# A minibinder on the sheet of a DUF4279 protein

A tryptophan lies exposed among tyrosines and phenylalanines on the β-sheet of the target, a DUF4279 domain-containing protein from Paraburkholderia. Charged residues border this aromatic surface, which the starting minibinder meets mainly with its strands, second helix and tail.

Target sequence: MNNPATSACDETFVTLCVYPKSAEIFDSVDEFSLVPPTLTSDRNGVFAWFWSTQSSVASRDVGEHLKFIVNLVSQAQLQMATLEDIGCKCWLSCFWVSSTGNGGPGLEPDVIASLSTLNLPLYFDIYFAEQE

Starting binder: MELVGIYSREYYNKLTDEYYTLYKAIYRDEDGEYYAANISLPADKEFDEDRARAFARPIPEEEVDLFLDDFEERFEEYFR

In silico complex, binder last:
Amino acid sequence: MNNPATSACDETFVTLCVYPKSAEIFDSVDEFSLVPPTLTSDRNGVFAWFWSTQSSVASRDVGEHLKFIVNLVSQAQLQMATLEDIGCKCWLSCFWVSSTGNGGPGLEPDVIASLSTLNLPLYFDIYFAEQE
Amino acid sequence: MELVGIYSREYYNKLTDEYYTLYKAIYRDEDGEYYAANISLPADKEFDEDRARAFARPIPEEEVDLFLDDFEERFEEYFR
């Protein structure tokens, strides 16, 4: 499964990010999901729901985190299309960090196929150690 | 390019058992295109925007709106 480039990963996890359009939607989070968000935020009128794999998946293979999120959306009955229809902004964010400055996340075809069922953008938030 | 926003947070790396500061610096060029540099530094090392600029890469337009409009608050929650 892993190759030498993947072994450079110190930590990776995936977060489903949902930014409700307004306080009314934000206050109804329990009505939209059977699994509560890992974290909710309401700071200066910026509302967010986050479902993070960081505490749930102990893997440095990003594919395992993505498969977990796909299953979580199903288990939570989280209606992504409905959320987008009422104006929420939704995406997946992949945190990936390396202290060695090499490598990067890799996605196998079965992960890509599974992920496509969400119809969400996936963004990578990758950090490498600065080199001299 | 001109620095238009910078976010930082403390990060404990369980694999190395060390603390780092993770920086995301947002830049904008003369044509209005945005770039981001994501840098991990040891906790006692200061951020250098001129050096970070060399690592800046184009940032998707979708992320620009979210980072710049809600930069201070959402980055803190996002990186926790």

All structures and outcomes here are computed, and none has been tested experimentally. Each variant carries substitutions in the binder and is compared with the parent, the best design so far.

## The binder's strands and the sheet edge

In Y11->N/L22->F, both substitutions face the aromatic surface. Binder Y11, in the first strand, hydrogen-bonds to target E11 and rests on F95 and V97; binder L22, in the second, contacts target F95 and Y127. The variant scores far below the parent. It cannot be placed reliably, so neither substitution can be singled out.

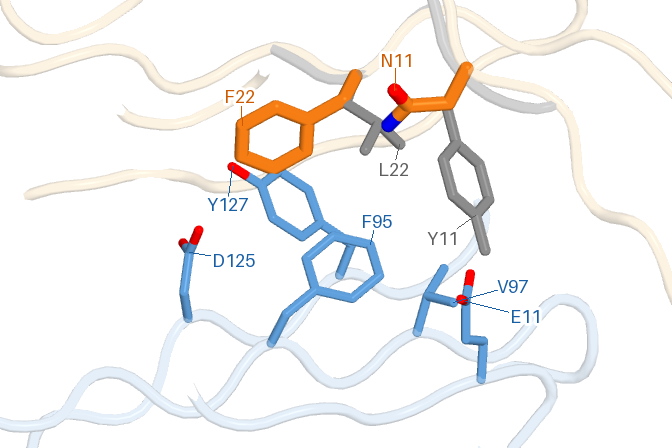
Y11->N/L22->F overlaid on the parent's pose near target E11, F95, V97 and Y127, with old side chains gray, new ones orange and target residues blue. Each close-up shows one of several predicted models, with close polar atoms joined by dashes; the discussion ignores those that don't recur across predictions.

Y7->S/Y11->W/R80->Q enlarges that same tyrosine, shrinks another without lasting target contact, and removes a terminal charge near target R43. Predicted binding is reduced. The pose is again uncertain, leaving the cause open.

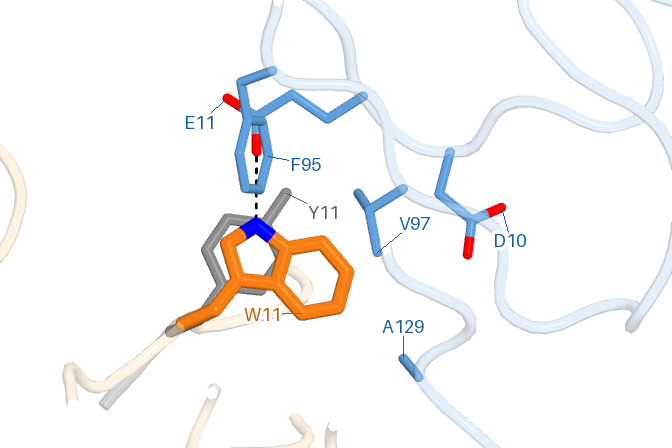
Y11->W beside target D10, E11, F95 and V97.

N38->Q/L41->V/L66->F alters the third strand and second helix. Binder N38 hydrogen-bonds to target D125 and the I126 backbone while lying against Y127; binder L41 and L66 touch target E130 and W91, respectively. The variant underperforms badly in silico, with no trustworthy pose to interpret.

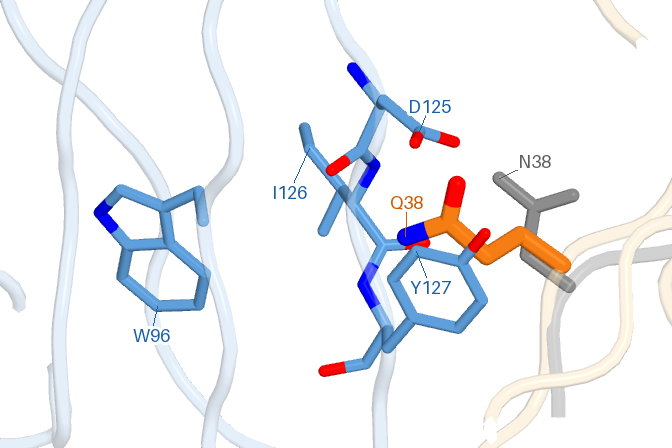
N38->Q overlaid on the parent's pose at target D125, I126 and Y127.

S40->L replaces a third-strand serine whose only contact is a backbone hydrogen bond with target F128. It scores above the parent and is carried forward. Leucine keeps that bond and reaches target V97, S99 and A129, probably burying surface that serine was too small to cover.

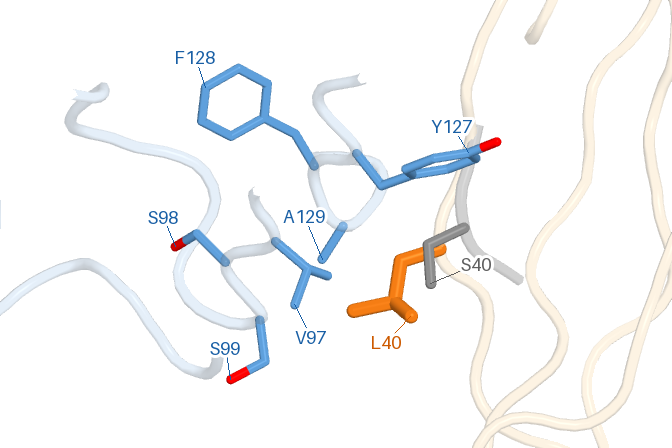
S40->L among target V97, S99, F128 and A129.

N13->R/R80->L exchanges a first-strand asparagine hydrogen-bonded to target D10, and the terminal arginine, now against target L39. Predicted binding falls. The new arginine forms a salt bridge with target D10 and a hydrogen bond to S99, but binder Y11 loses target F95. Added polar contacts need not mean a better design.

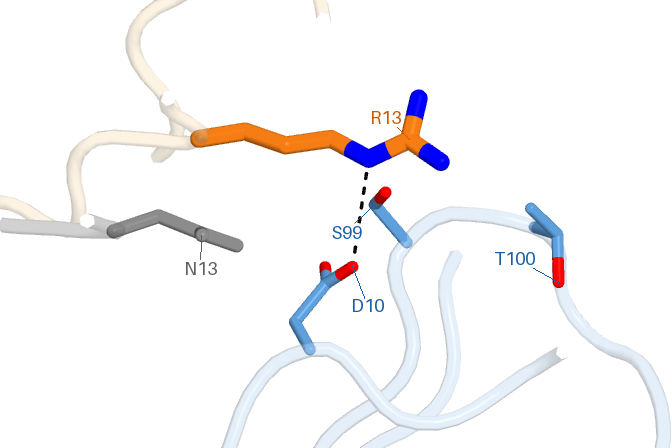
N13->R near target D10 and S99.

Y11->W/R80->F revisits the tyrosine over target F95 and V97 and the arginine at L39. The variant scores level with the parent. Tryptophan retains target E11 and V97 while trading F95 for D10, and phenylalanine finds target T15 and F50. The larger ring appears tolerable at binder position 11.

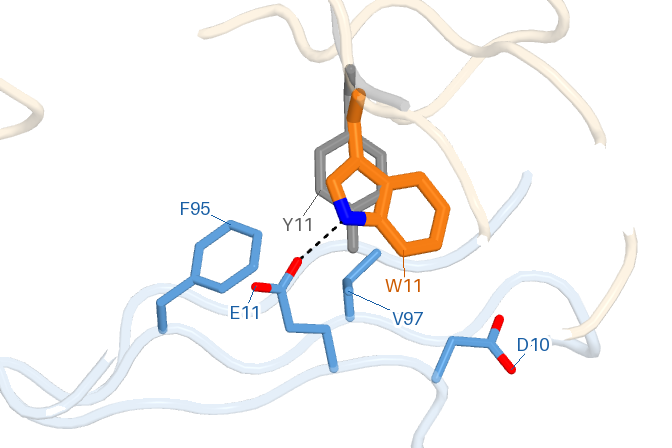
Y11->W with target D10, E11, F95 and V97.

## The second helix and its surroundings

T16->Q/E73->R/Y78->I changes a helix glutamate lying against target R43, and loop residues that graze target D10 and S99 (binder T16) or F13 and S93 (binder Y78). Predicted binding is essentially unchanged. In a shifted pose, the arginine hydrogen-bonds to target S41 and the V46 backbone, but repulsion from R43 may offset this.

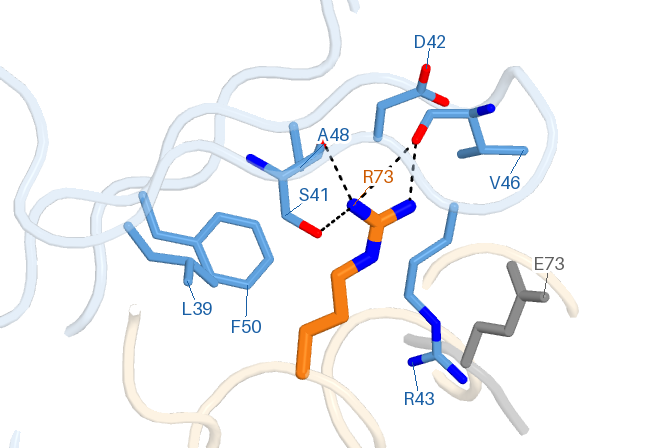
E73->R near target S41, R43, V46 and F50, with the parent overlaid on the new pose.

Y11->R/L15->M/E63->R replaces the ring over target F95 and V97, a loop leucine on D10, and a helix glutamate brushing Y123. It scores far below the parent. The pose moves, and binder R63 reaches target W91, but R11 makes only a salt bridge with target E11 and M15 disengages. Lost nonpolar coverage plausibly outweighs the charge pair.

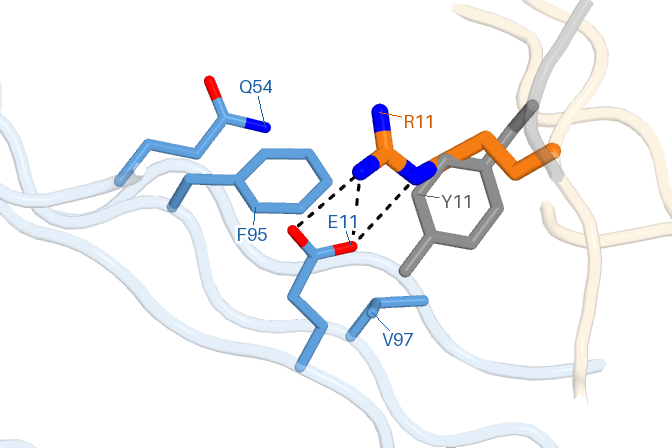
Y11->R near target E11, F95 and V97.

I39->V/F75->W concerns strand and tail residues that only skim target Y127, the isoleucine also skimming F128 and E130. The variant performs like the parent in silico. Valine stays peripheral, and tryptophan settles against target Y127 without evident benefit.

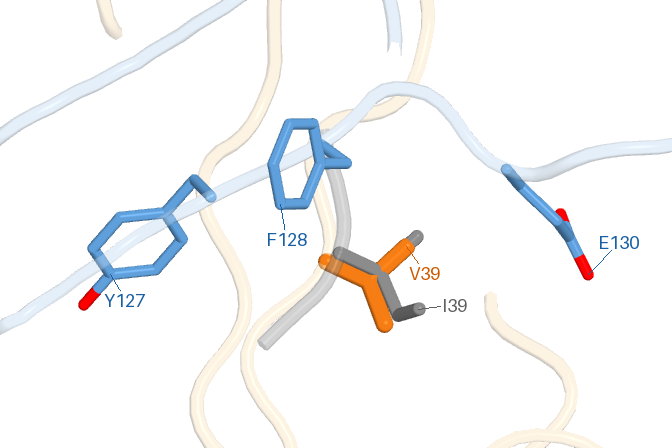
I39->V beside target Y127, F128 and E130.

E62->L removes a helix glutamate that touches and hydrogen-bonds to target Y123. Predicted binding holds steady. Leucine instead leans on target K89 and W91, apparently an even exchange.

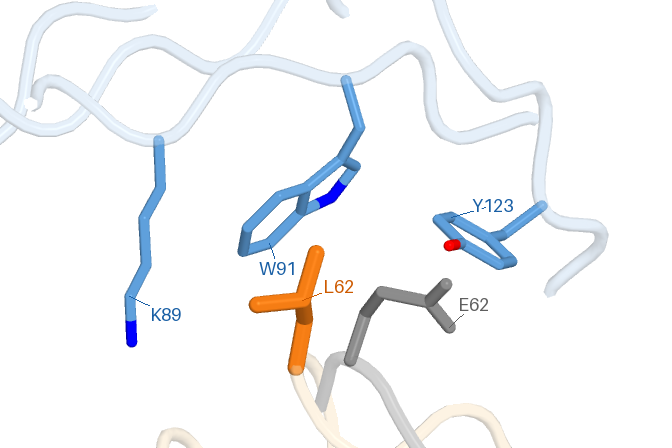
E62->L near target K89, W91 and Y123.

E63->M/E73->N replaces the helix glutamates that brush target Y123 and lie against R43. This variant outperforms the parent in silico and succeeds it. As the pose shifts, methionine covers target W91 and Y123, while asparagine hydrogen-bonds to R43 and contacts S41 and F50. Binder F67 also reaches the methionine's aromatic partners, and binder D69 bonds to target Y19. The helix seems better seated, though the substitutions' shares cannot be separated.

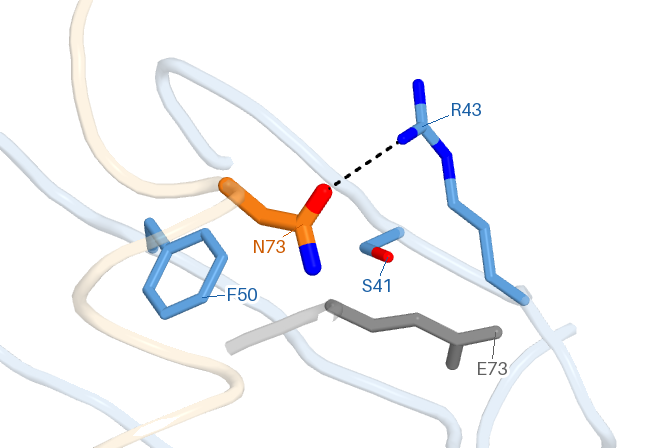
E73->N at target S41, R43 and F50, with the parent overlaid on the new pose.

## Along the strand contacts

N38->W replaces the asparagine that bonds to target D125 and the I126 backbone. Predicted binding is sharply reduced. Tryptophan retains target D125 and Y127 but loses the backbone bond, and binder F67 leaves target W91 and Y123. The sheet edge probably needs a compact amide, which can both donate and accept hydrogen bonds.

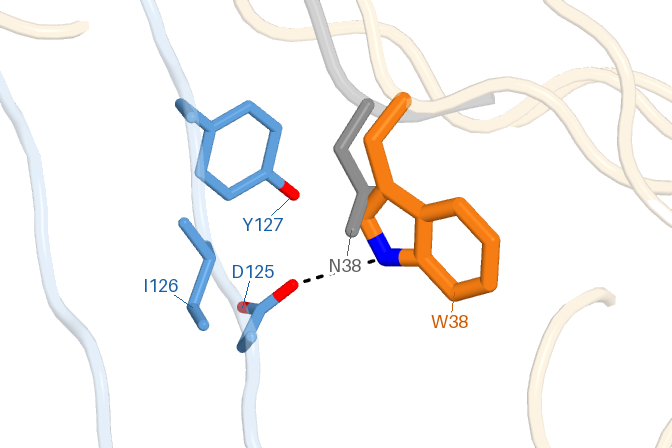
N38->W against target D125, I126 and Y127.

L40->Y/P60->I changes the leucine on target V97, S99 and A129, and a loop proline grazing Y123. The variant scores far lower. Tyrosine spreads over more of the target, but its backbone bond moves from target F128 to E130, and isoleucine makes no lasting contact. The ring may distort the strand pairing, although losing proline could also matter.

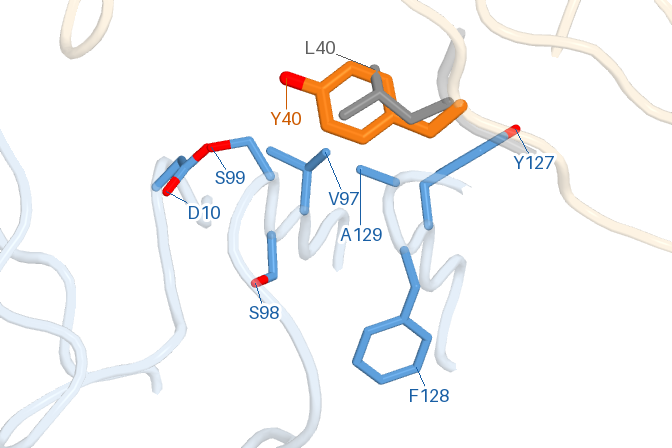
L40->Y among target V97, S99, Y127, F128 and A129.

Y23->H/I39->M/E62->I involves strand residues that skim target Y127 and a glutamate now clear of the target. It underperforms the parent in silico. Methionine gains target E130, but binder M63 and F67 lose target W91, suggesting a loosened helix.

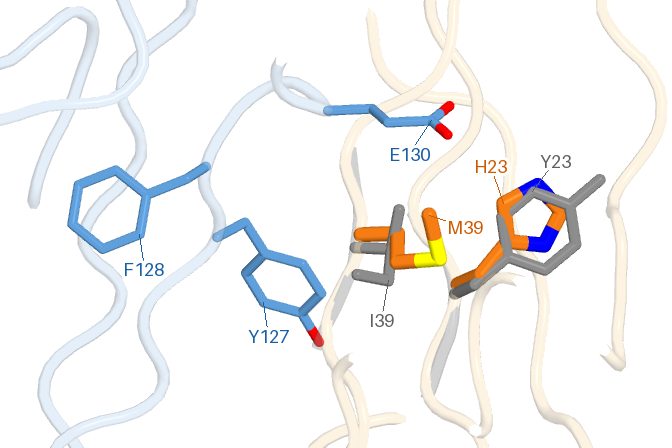
I39->M and Y23->H near target Y127, F128 and E130.

N13->H substitutes the asparagine that touches and hydrogen-bonds to target D10. Predicted binding declines. Histidine preserves both interactions, so the contacts offer no explanation.

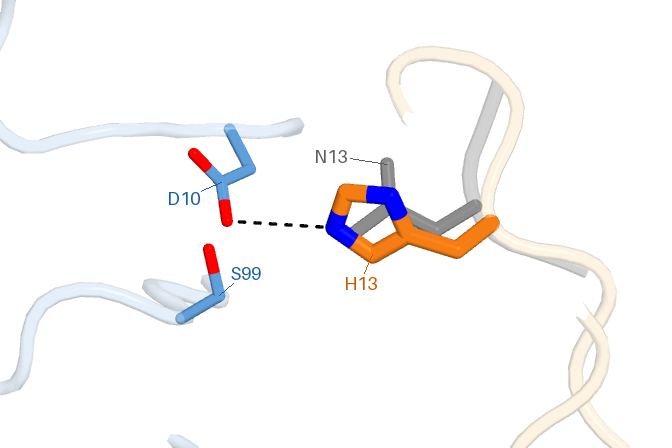
N13->H beside target D10 and S99.

L40->A/L66->F shrinks the leucine at target V97, S99 and A129 and enlarges the helix leucine at Y19, K89 and W91. It scores below the parent. Phenylalanine keeps the same partners, whereas alanine loses target V97, S99 and the F128 backbone bond, making it the likelier cause.

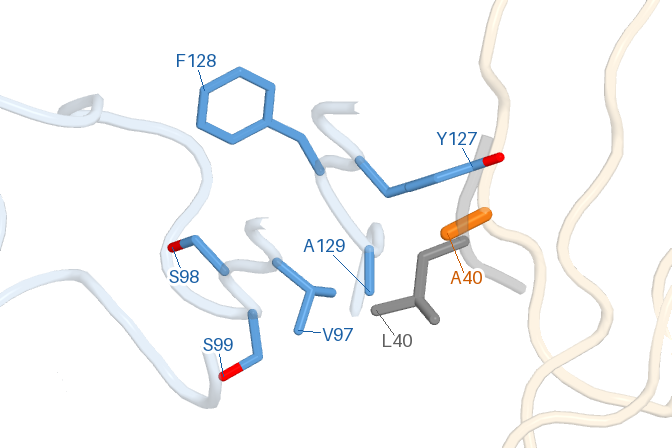
L40->A near target V97, S99, Y127, F128 and A129.

## The sheet face and bordering loops

Y11->W/I39->M/L66->Q changes the tyrosine over target F95 and V97, the isoleucine skimming the sheet edge, and the leucine at target Y19, K89 and W91. Predicted binding is improved, and the variant becomes the parent. Glutamine contacts target C17 and hydrogen-bonds to W91 and S93, with a backbone bond involving Y19. Tryptophan again covers target D10 and V97; methionine stays peripheral. Satisfying polar groups within the aromatic face is a plausible source of the gain, but no variant isolates the glutamine.

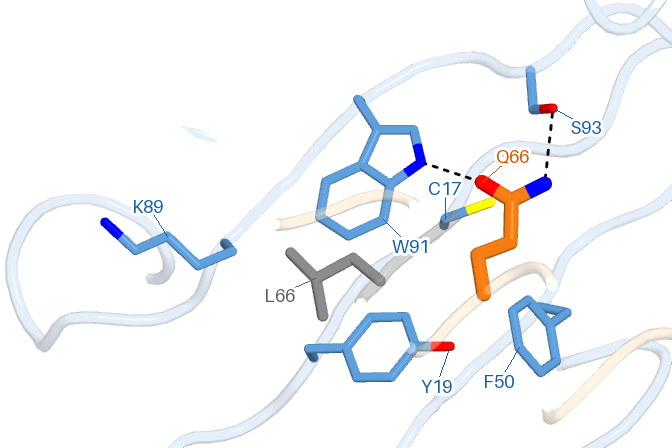
L66->Q among target C17, Y19, W91 and S93.

D17->G removes a second-strand side chain with no stable target contact. The variant scores about the same. Glycine is equally remote from the target, though binder L15 slips off target D10.

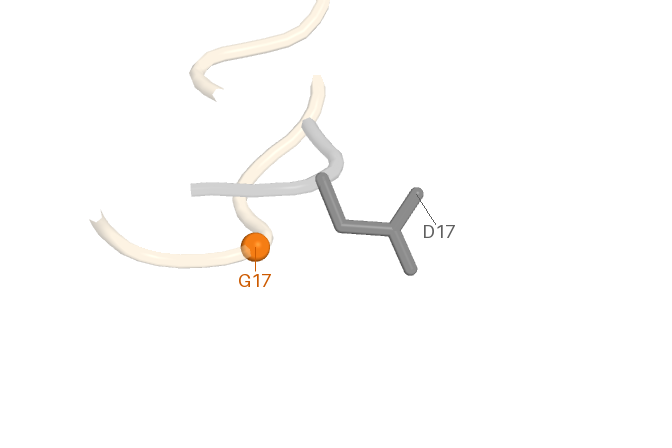
D17->G, with no target residue near enough to draw.

L15->K/T16->K/D69->R replaces a leucine against target D10 and R60, an unengaged threonine, and a helix aspartate that bonds to target Y19 and S41, pairs with R43 and touches F50. It underperforms by a wide margin in silico. The pose shifts, leaving the arginine with only target V46. Binder K15 pairs with target D10 but approaches the positive R60, and binder K16 bonds to target S99. Dismantling the aspartate's network probably contributes, along with charge repulsion.

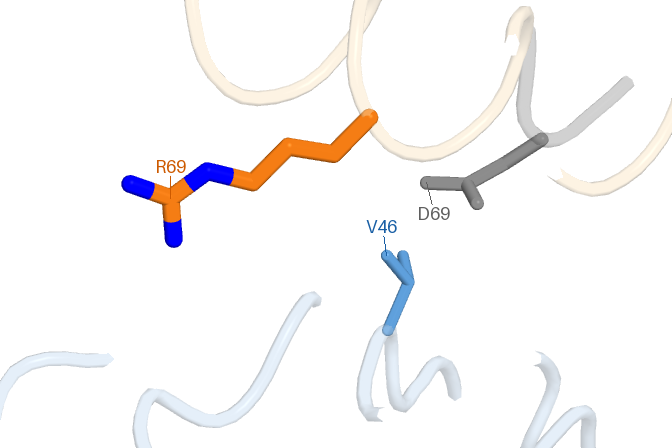
D69->R near target V46, with the parent overlaid on the new pose.

## What the target asks of a binder

The best design combines Y11->W/I39->M/L40 from S40->L with E63->M/L66->Q/E73->N. It scores far above the start, and its predicted interface is confident.

Final binder: MELVGIYSREWYNKLTDEYYTLYKAIYRDEDGEYYAANMLLPADKEFDEDRARAFARPIPEEMVDQFLDDFENRFEEYFR

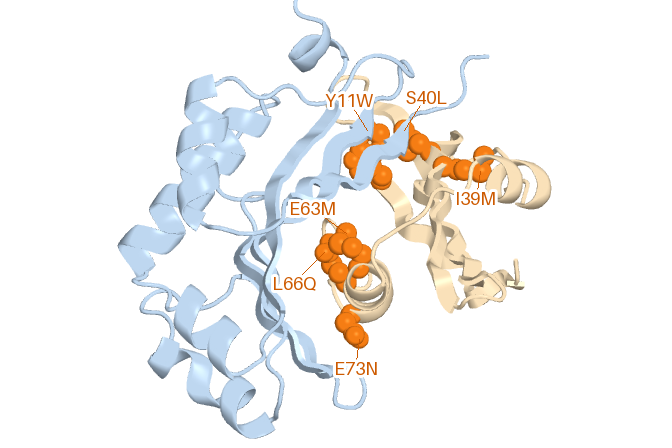
The final complex, with the target pale blue, the binder pale orange and side chains that differ from the start as orange spheres.

At the sheet edge, the predictions favor asparagine at binder position 38, bonding to target D125 and the I126 backbone, and a medium-sized aliphatic residue at 40, covering target V97, S99 and A129. They favor an aromatic at binder 11 over target V97 and asparagine at 13 beside target D10. Binder L22 on target F95 and Y127, and binder K24 paired with target D125, persist, though neither is tested alone.

Along the helix, the preferred design puts methionine at 63 over target W91 and Y123, glutamine at 66 toward target W91 and S93, aspartate at 69 against target R43, and asparagine at 73 near target S41. These preferences rest on combined substitutions and are less certain.

The predictions disfavor tryptophan at binder 38 and histidine at 13. They also suggest avoiding much larger or smaller residues at 40, and positive charges that displace the ring at 11 or the aspartate at 69.